# Fitting a nanobody to ribosomal protein bS6

How does a binder grip a surface where greasy side chains lie among charged ones? Burying a nonpolar group is usually favorable, while taking water away from a charge is costly unless a partner replaces it. Our target, small ribosomal subunit protein bS6 from a Nitrospirota bacterium, poses this problem across a set of strands and their neighboring loops.

The target sequence: MPQDYETLYIIKADLPDEDIDKEIESITKLVEPEEGASIIELNKWGKKRLAYSIKKQRYGFYVLLRFTAGSDVPGKLTRHFRFNENILKGIVVIYDHAAGREIEVVEKKPVTPAPAEESKSADTSNNEA

The starting binder, a nanobody: QVQLQESGGGLVQPGGSLRLSCAASGDVSQILIMGWYRQSPGKQRELVATIYFNGSTRHVYSVKGRFTISRENAKNAWYLQMNSLKPEDTGVYYCHAILGGLLESWGQGTQVTVSS

Computed backbone of the complex, before any changes:
């Protein structure tokens, strides 16, 4: 039975924008072709500082993806995060009021490049919050 | 590293209101997602509401329309306004943060009891 999930994953920020977009497309395609799957929302949070270095990175490109999918998709995502050198870290959260958090956080040791954080939260107001 | 401390819990009659506060200290600029969770006696800890760094919020169905998560950036504080409280809302409420790099931090919890 399909269920709503939310994944937050972090891409190496020192990749060209084109390659970052390819990673986003690859992850989105991974969830989209499954039975009963659909994309609810994809938000590029952009480059943000990491709380600690991951793969020698100090910054990462954050993406939030909400989707509806079958129960096998979180495992596929976790495997993709684990074996993809361009993914610094990722989590998948079940959006089910009763289930709580049943995820494996995929992380490995990282490093950091340059900043481009903030202002991504504004839509048309442009109030620099 | 972020430390979270909840306050505002207590005893209240059905239909009453409480406002929980979560004060954050340390490197608060790293907080990307804040959430309130609760644990009722004999049950698993469950999500109640979430607020993201961009200000968007999410409330679980059982509290939608009665509870509101919010934040006050000037005080590094987050709130859960709880109105129209019911006995089934009784439990320990926890503040939870997800930081950059997806580290997690939890508060120690504050007791909310709804009883006549």
């Amino acid at each position: 039975m399909p269920q709503d999930y939310e994944t937050l994953y972090i891409i190496k920020a020192d990749l060209p924008d084109e390659d970052i977009d390819k990673e986003i497309e690859s992850i989105t395609k991974l969830v989209e072709p499954e039975e009963g799957a659909s994309i609810i929302e994809l938000n590029k949070w952009g480059k943000k500082r990491l709380a600690y270095s991951i793969k020698k990175q100090r910054y990462g490109f954050y993406v939030l993806l909400r989707f509806t999918a079958g129960s096998d998709v979180p495992g596929k995502l976790t495997r993709h995060f684990r074996f993809n050198e361009n993914i610094l870290k990722g989590i998948v959260v079940i959006y089910d009021h009763a289930a709580g958090r049943e995820i494996e956080v995929v992380e490995k040791k990282p490093v950091t490049p340059a900043p481009a954080e903030e202002s991504k939260s504004a839509d048309t107001s442009n109030n620099e919050a | 590293q972020v430390q979270l401390q909840e306050s505002g819990g207590g005893l209240v009659q059905p239909g009453g209101s409480l406002r929980l506060s979560c004060a954050a200290s340390g490197d608060v600029s790293q907080i990307l997602i804040m959430g309130w969770y609760r644990q009722s006696p004999g049950k698993q800890r469950e999500l109640v509401a979430t607020i993201y760094f961009n200000g968007s919020t999410r409330h679980v169905y059982s509290v939608k329309g009665r509870f509101t998560i919010s934040r006050e950036n000037a005080k590094n504080a987050w709130y859960l306004q709880m109105n129209s409280l019911k006995p089934e809302d009784t439990g320990v409420y926890y503040c939870h943060a997800i930081l950059g790099g997806l580290l997690e931090s939890w508060g120690q919890g504050t007791q909310v009891t709804v009883s006549s």

Every structure and binding outcome here is a computed prediction, and none comes from an experiment. Residues are numbered sequentially along each chain, without an antibody numbering scheme. Each mutant is made from and compared with the running best, initially the starting binder.

## 1. Leu102 to Arg

Problem: Leu102, in the binder's CDR3 loop, nestles against target Leu8, Ile10, Lys89, Gly90 and Ile91. Does replacing it with Arg weaken the interaction?

Solution: Yes, the predicted interaction is far weaker, and the mutant has no reliable placement on the target. A positive charge probably suits neither this largely nonpolar patch nor its lysine.

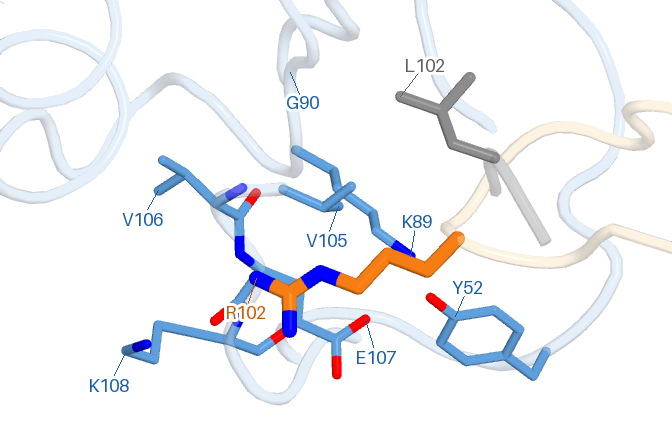
Leu102 to Arg, overlaid on the earlier pose near target Tyr52, Lys89 and Gly90, with the old side chain gray, the new one orange and target residues blue. Each close-up shows one of several predicted models, with close polar atoms joined by dashes; only those that persist from model to model count as bonds in the text.

## 2. Leu102 to Asp

Problem: Take the same binder leucine, with the same neighbors. Would you expect Asp to help the binder engage the target?

Solution: No, it should hinder engagement severely. No dependable binding geometry emerges. Since both charges fare badly, the likely cause is lost nonpolar packing plus the cost of burying a charge.

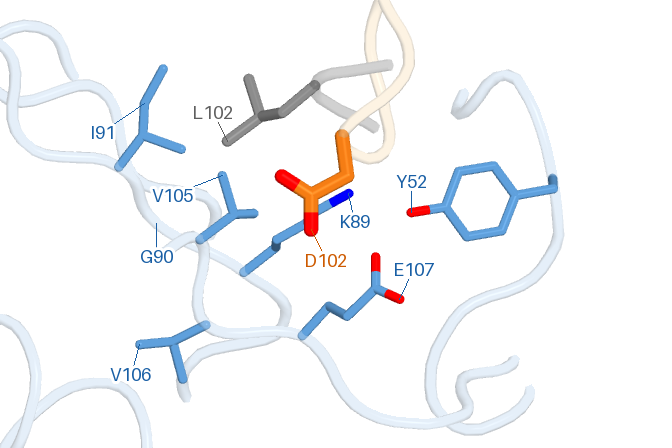
Leu102 to Asp, overlaid on the earlier pose near target Lys89, Gly90 and Ile91.

## 3. Tyr52 to Glu and Gly101 to Leu

Problem: Binder Tyr52, in CDR2, hydrogen-bonds to target Glu6 and rests against Trp45 and Leu64. The backbone of binder Gly101, in CDR3, bonds to the target's own Tyr52, Tyr62 and Lys89. With Glu at 52 and Leu at 101, is the mutant a weaker or stronger partner?

Solution: Much weaker, by prediction, and its position is uncertain. Glu may repel target Glu6, or Leu may crowd the loop, but we cannot separate their effects.

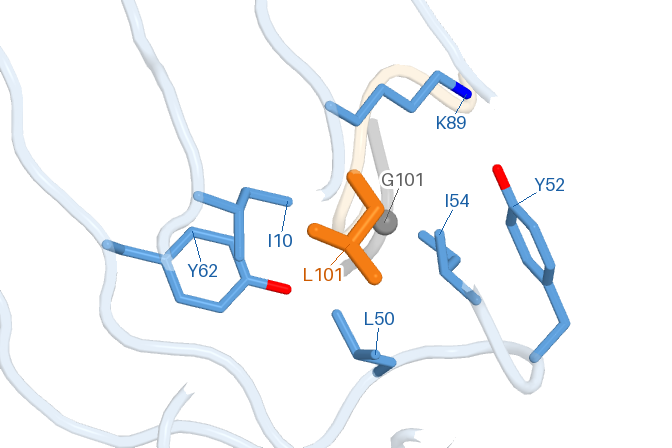
Gly101 to Leu, overlaid on the earlier pose near target Tyr52, Tyr62 and Lys89.

## 4. Ile98 to Pro

Problem: Binder Ile98, in CDR3, only grazes target Ile91. Does Pro here weaken the interaction?

Solution: No, the modelled interaction is essentially unaffected, and we keep Ile. The binder adopts a different pose, with Pro against target Ile91 and Val93. Additional local contact need not improve the whole interface.

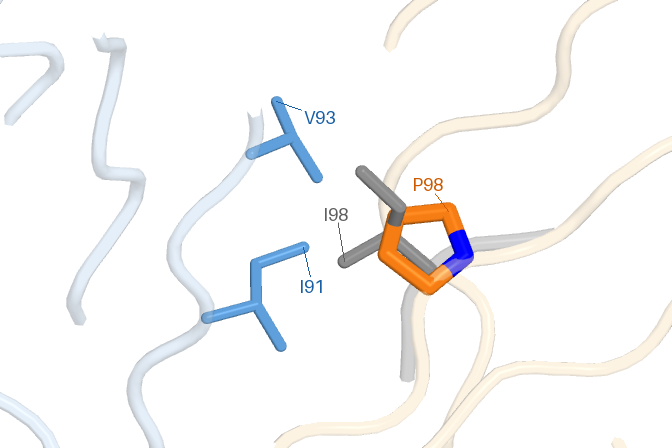
Ile98 to Pro beside target Ile91 and Val93, with the old binder overlaid on the new pose.

## 5. Tyr52 to Phe

Problem: Binder Tyr52 lies against target Trp45 and Leu64 and bonds to Glu6. Would you expect Phe, which lacks the hydroxyl, to help engagement?

Solution: No, it is predicted to hinder engagement, and the binder cannot be placed with confidence. This suggests that a ring beside target Glu6 benefits from a polar group.

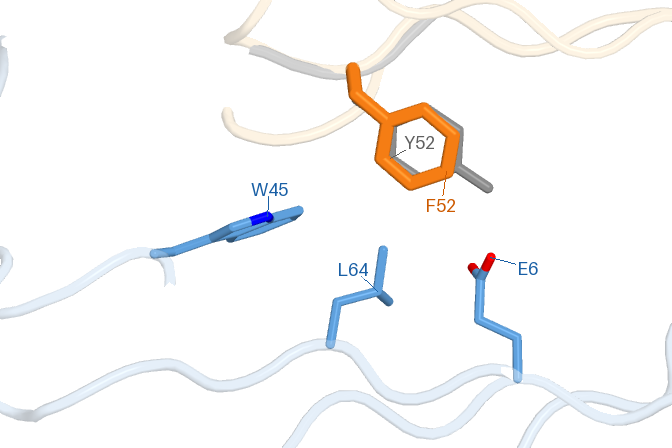
Tyr52 to Phe, overlaid on the earlier pose near target Glu6, Trp45 and Leu64.

## 6. Tyr52 to His and Phe53 to Met

Problem: Now His replaces that tyrosine, and Met replaces binder Phe53, which leans on target Trp45 and Lys48. Is this mutant a weaker or stronger partner?

Solution: Neither, as computed, so the running best stands. His keeps target Trp45 and Leu64 without bonding to Glu6, and Met keeps only Trp45. The pose shifts, bringing binder Leu47 and Thr50 to target Tyr95, and binder Arg58 against target Arg66. These gains may offset the losses, so the Glu6 bond appears dispensable in this setting.

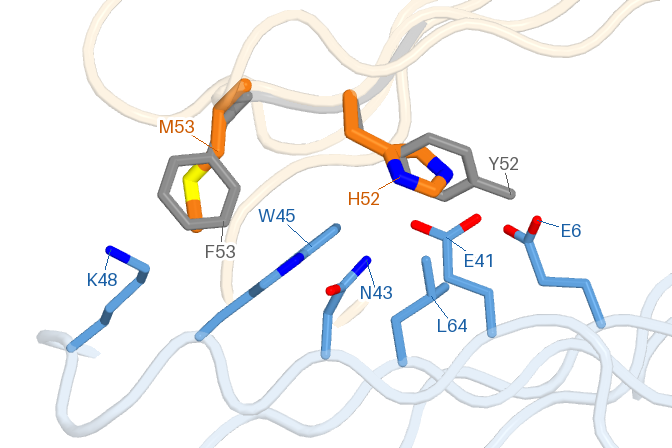
Tyr52 to His and Phe53 to Met near target Glu6, Trp45, Lys48 and Leu64.

## 7. Gly100 to Leu

Problem: Binder Gly100, in CDR3, shares a backbone hydrogen bond with target Ala51. Does Leu here weaken the interaction?

Solution: No, the predicted interaction tightens, and this mutant becomes the running best. Leu trades that bond for packing against target Lys48. In the shifted pose, binder Leu47 and Thr50 reach target Tyr95 and binder Arg58 forms a salt bridge with target Asp4, while binder Gln30 leaves target Ala51. Lysine's hydrocarbon stem can be a good partner for leucine, though the shift may also contribute.

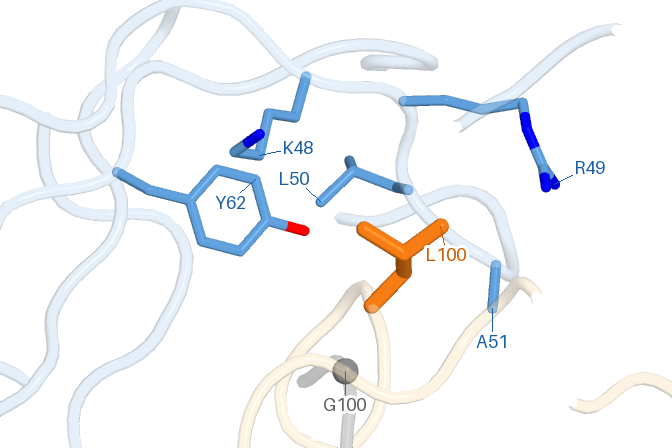
Gly100 to Leu near target Lys48, Arg49, Leu50 and Ala51.

## 8. Leu102 to Asp, with Leu100 present

Problem: Binder Leu102 still occupies the patch around target Leu8, Ile10 and Ile91. Would you expect Asp to help engagement now?

Solution: No, it should again hinder engagement greatly, with no trustworthy pose. Binder Leu100 apparently cannot compensate for a charge on this patch.

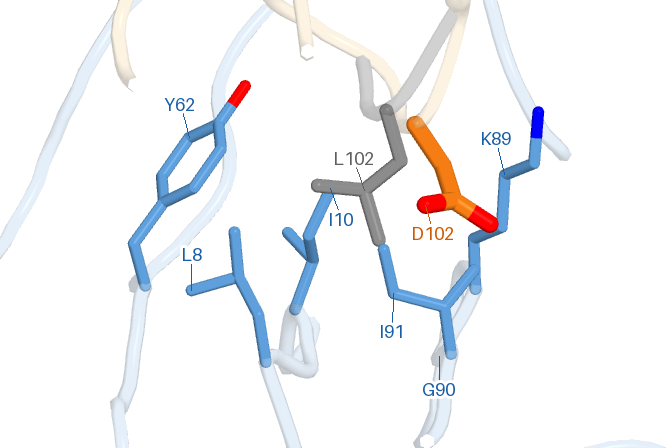
Leu102 to Asp, overlaid on the earlier pose near target Leu8, Ile10 and Ile91.

## 9. Ser29 to His

Problem: Binder Ser29, in CDR1, makes no lasting contact with the target. Is the His mutant a weaker or stronger partner?

Solution: Weaker, the prediction says. His finds no steady partner either, but the binder shifts, and its Thr50 and Arg58 lose their bonds to target Tyr95 and Asp4. Local contacts do not explain why.

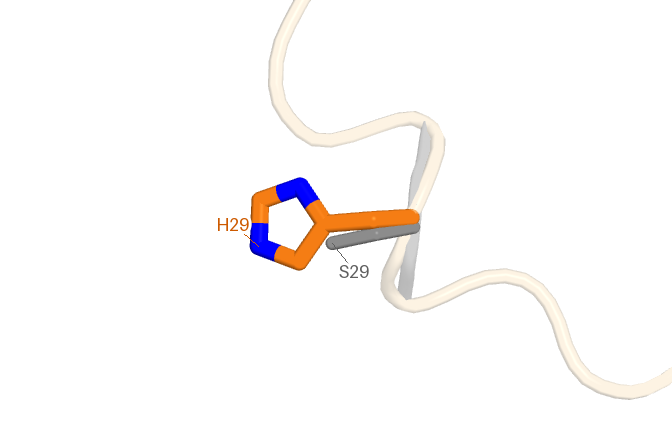
Ser29 to His, with no target residue near enough to draw.

## 10. Leu103 to Ala

Problem: Binder Leu103, in CDR3, rests on target Tyr52. Does trimming it to Ala weaken the interaction?

Solution: No, computed binding is about the same, and Leu stays. The pose shifts and Ala just brushes target Lys89. The leucine's packing seems to contribute little.

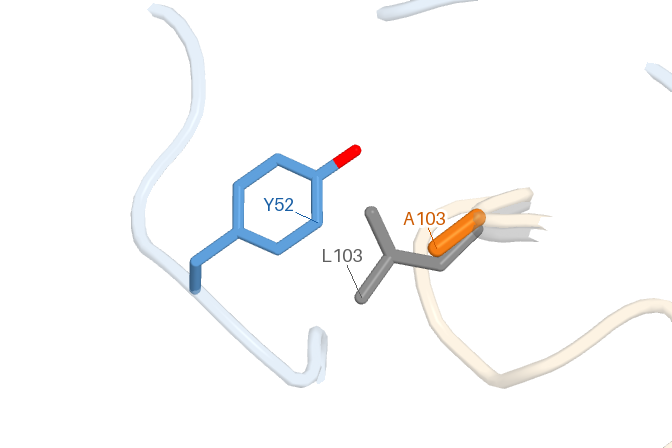
Leu103 to Ala beside target Tyr52.

## 11. Glu104 to Gln

Problem: Binder Glu104, in CDR3, has no consistent target contact. Would you expect Gln to help engagement?

Solution: Yes, it is predicted to help, and Gln104 joins Leu100 in the running best. The pose shifts, with Gln only skimming target Ile91. So faint a contact explains little; removing a charge near nonpolar surface is one possible benefit.

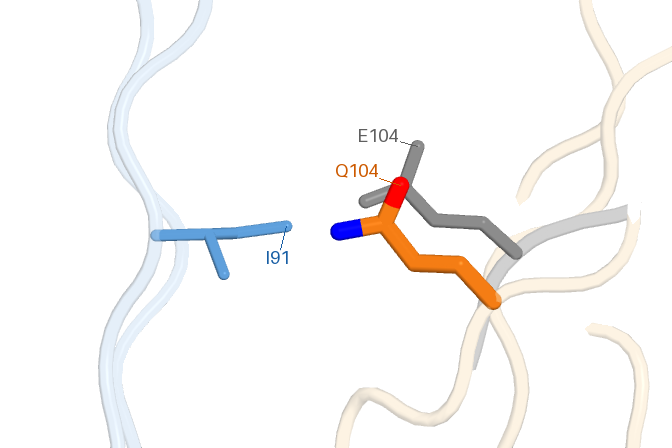
Glu104 to Gln beside target Ile91.

## 12. Leu103 to Gly

Problem: Binder Leu103 still lies on target Tyr52. Is the Gly mutant a weaker or stronger partner?

Solution: Far weaker, as modelled. Gly hardly reaches target Lys89, and the shifted binder loses its bonds to target Tyr95 and Asp4. Because Ala is tolerated, albeit with binder Glu104 present, excess loop flexibility is a likelier cause than lost packing.

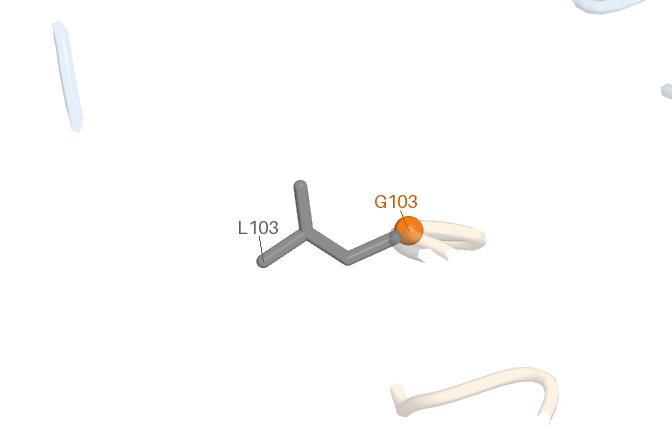
Leu103 to Gly, with no target residue within drawing range.

## 13. Gly101 to Asn

Problem: Binder Gly101 bonds through its backbone to target Tyr52, Tyr62 and Lys89. Does Asn here weaken the interaction?

Solution: No, predicted binding is essentially unchanged, so the running best stands. In a shifted pose, Asn fits against target Leu50, Ala51, Tyr52 and Ile54 and hydrogen-bonds to the backbone of Ala51 and Tyr52. The bonds to target Tyr62 and Lys89 persist. The new contacts may merely repay the cost of stripping water from the amide.

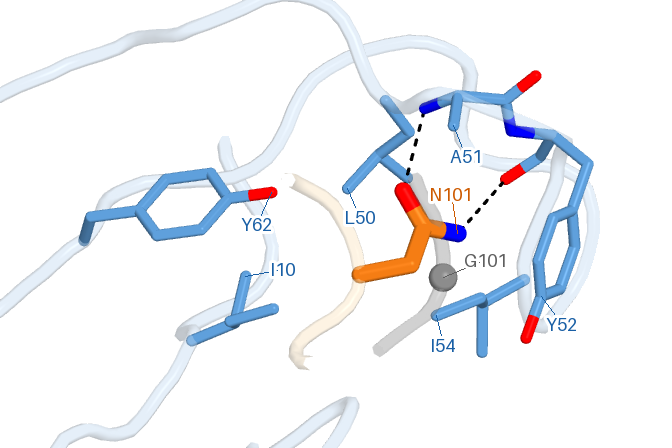
Gly101 to Asn among target Leu50, Ala51, Tyr52 and Ile54.

## 14. Leu102 to Phe

Problem: Binder Leu102 contacts target Leu8, Ile10 and Lys89 through Ile91. Would you expect Phe, a larger nonpolar residue, to help engagement?

Solution: No, it is expected to hinder engagement badly. Yet Phe keeps those neighbors and adds target Tyr9 and Tyr62, while a shift brings binder Leu100 against that same Tyr62. The contacts alone do not explain the loss; perhaps the rigid ring fits poorly where branched leucine sits comfortably.

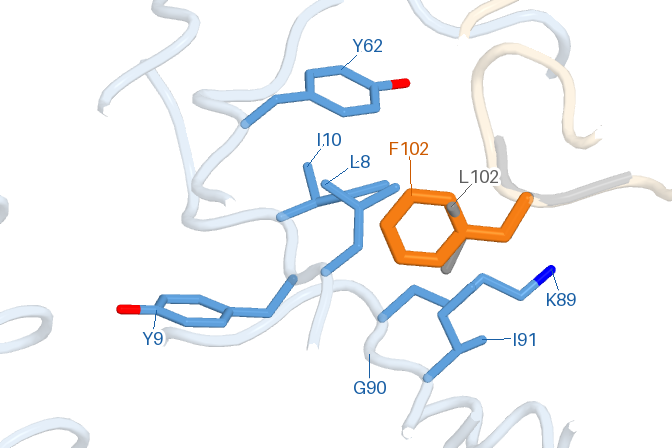
Leu102 to Phe among target Leu8, Tyr9, Ile10, Tyr62 and Ile91.

## 15. Leu100 to Lys

Problem: In the running best, binder Leu100 now lies along target Lys48, Arg49, Leu50 and Ala51. Is the Lys mutant a weaker or stronger partner?

Solution: Weaker, by prediction. Lys makes only glancing contact with target Arg49, Ala51, Tyr62 and the chain's tail. As the pose shifts, binder Leu32 leaves target Trp45 and Lys48, and binder Tyr52 loses a hydrogen bond to target Tyr95. An added positive charge is probably unwelcome beside this basic stretch.

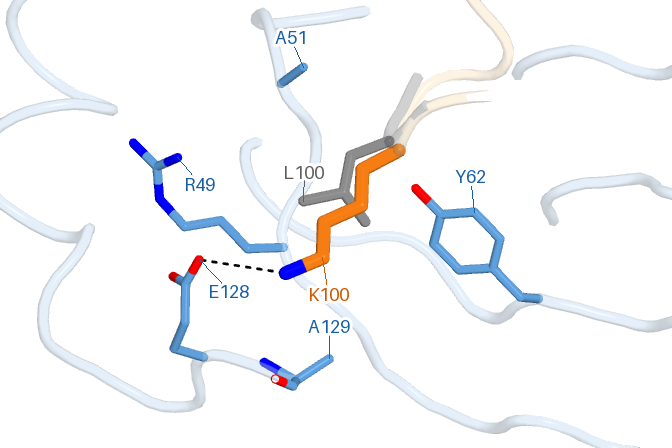
Leu100 to Lys near target Arg49, Ala51, Tyr62, Glu128 and Ala129.

## 16. Gly101 to Asn and Leu103 to Asp

Problem: Binder Gly101 bonds to target Tyr52, Tyr62 and Lys89, and binder Leu103 leans on that Tyr52. Does combining Asn101 with Asp103 weaken the interaction?

Solution: No, the modelled interaction tightens, and both replacements enter the running best. Asn again fits the target loop and bonds to its backbone at Ala51 and Tyr52. Asp hydrogen-bonds to target Tyr52 and forms a salt bridge with Lys89.

The pose shifts too. The backbones of binder His59 and Leu100 bond to target Tyr95 and Tyr62 respectively, and binder Tyr61 meets target Arg101. Binder Thr50 and Tyr52 lose their bonds to target Tyr95, and the bridge to target Asp4 breaks. Since Asn alone is neutral, Asp's polar pairing probably makes the difference, though it may need Asn alongside it.

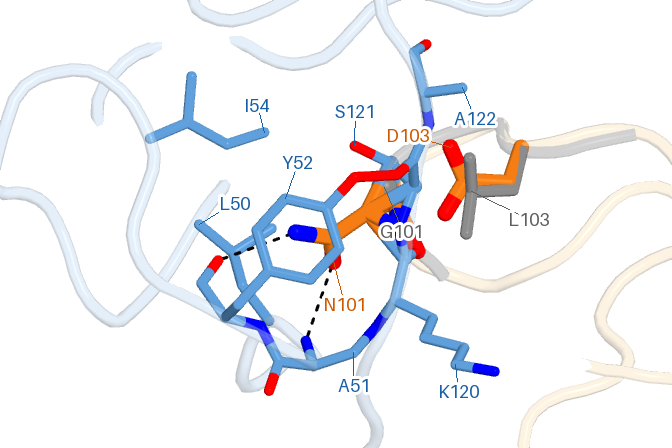
Gly101 to Asn and Leu103 to Asp near target Leu50, Ala51, Tyr52 and Ile54.

## 17. Ile33 to Phe

Problem: Binder Ile33, in CDR1, sits against target Trp45. Would you expect Phe to help engagement?

Solution: No, it should hinder engagement greatly. Phe touches target Leu8 as well as Trp45, but the binder shifts, and its His59, Val60 and Tyr61 lose contacts with target Tyr95, Asp96 and Arg101. The extra bulk may lever that edge away.

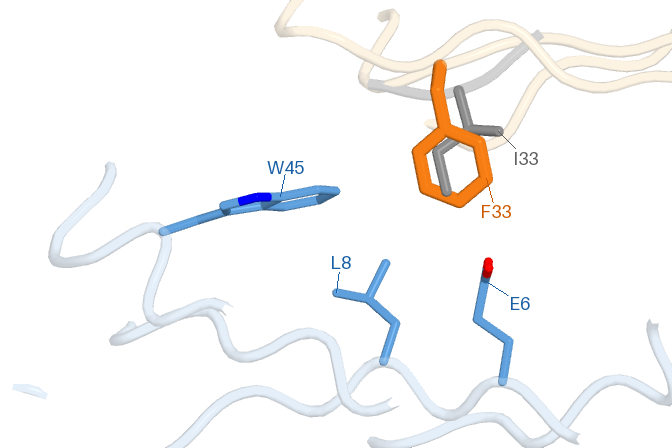
Ile33 to Phe near target Glu6, Leu8 and Trp45.

## What this target asks of a binder

The overall best is mutant 16, carrying Gly100 to Leu, Gly101 to Asn, Leu103 to Asp and Glu104 to Gln. It is predicted to be a far better partner than the starting binder, with a confidently modelled interface.

Its sequence: QVQLQESGGGLVQPGGSLRLSCAASGDVSQILIMGWYRQSPGKQRELVATIYFNGSTRHVYSVKGRFTISRENAKNAWYLQMNSLKPEDTGVYYCHAILLNLDQSWGQGTQVTVSS

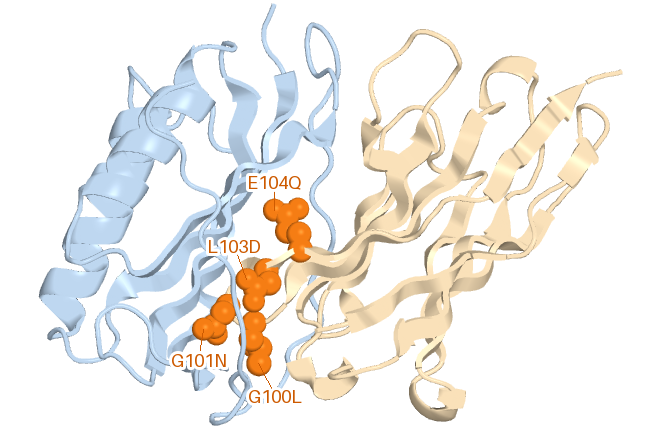
The final complex, with the target pale blue, the binder pale orange and side chains that differ from the start as orange spheres.

The predictions favor a CDR3 anchored by Leu102 on the patch around target Leu8, Ile10 and Ile91. Around that anchor they favor nonpolar Leu at binder position 100, neutral Gln at 104, and Asn101 together with Asp103, facing the target's loop backbone, Tyr52 and Lys89.

Around target Trp45, the favored design keeps binder Leu32, Ile33, Tyr52 and Phe53, and position 52 seems to want a ring bearing a polar group. Binder Leu47 and residues 58 to 61 extend the interface toward target Tyr95, Asp96 and Arg101.

The predictions argue against a charge at binder position 102, Phe at 33, 52 or 102, Lys at 100, Gly at 103 and His at 29. Overall, they favor side chains that match the local shape and charge over those that simply touch more of the target.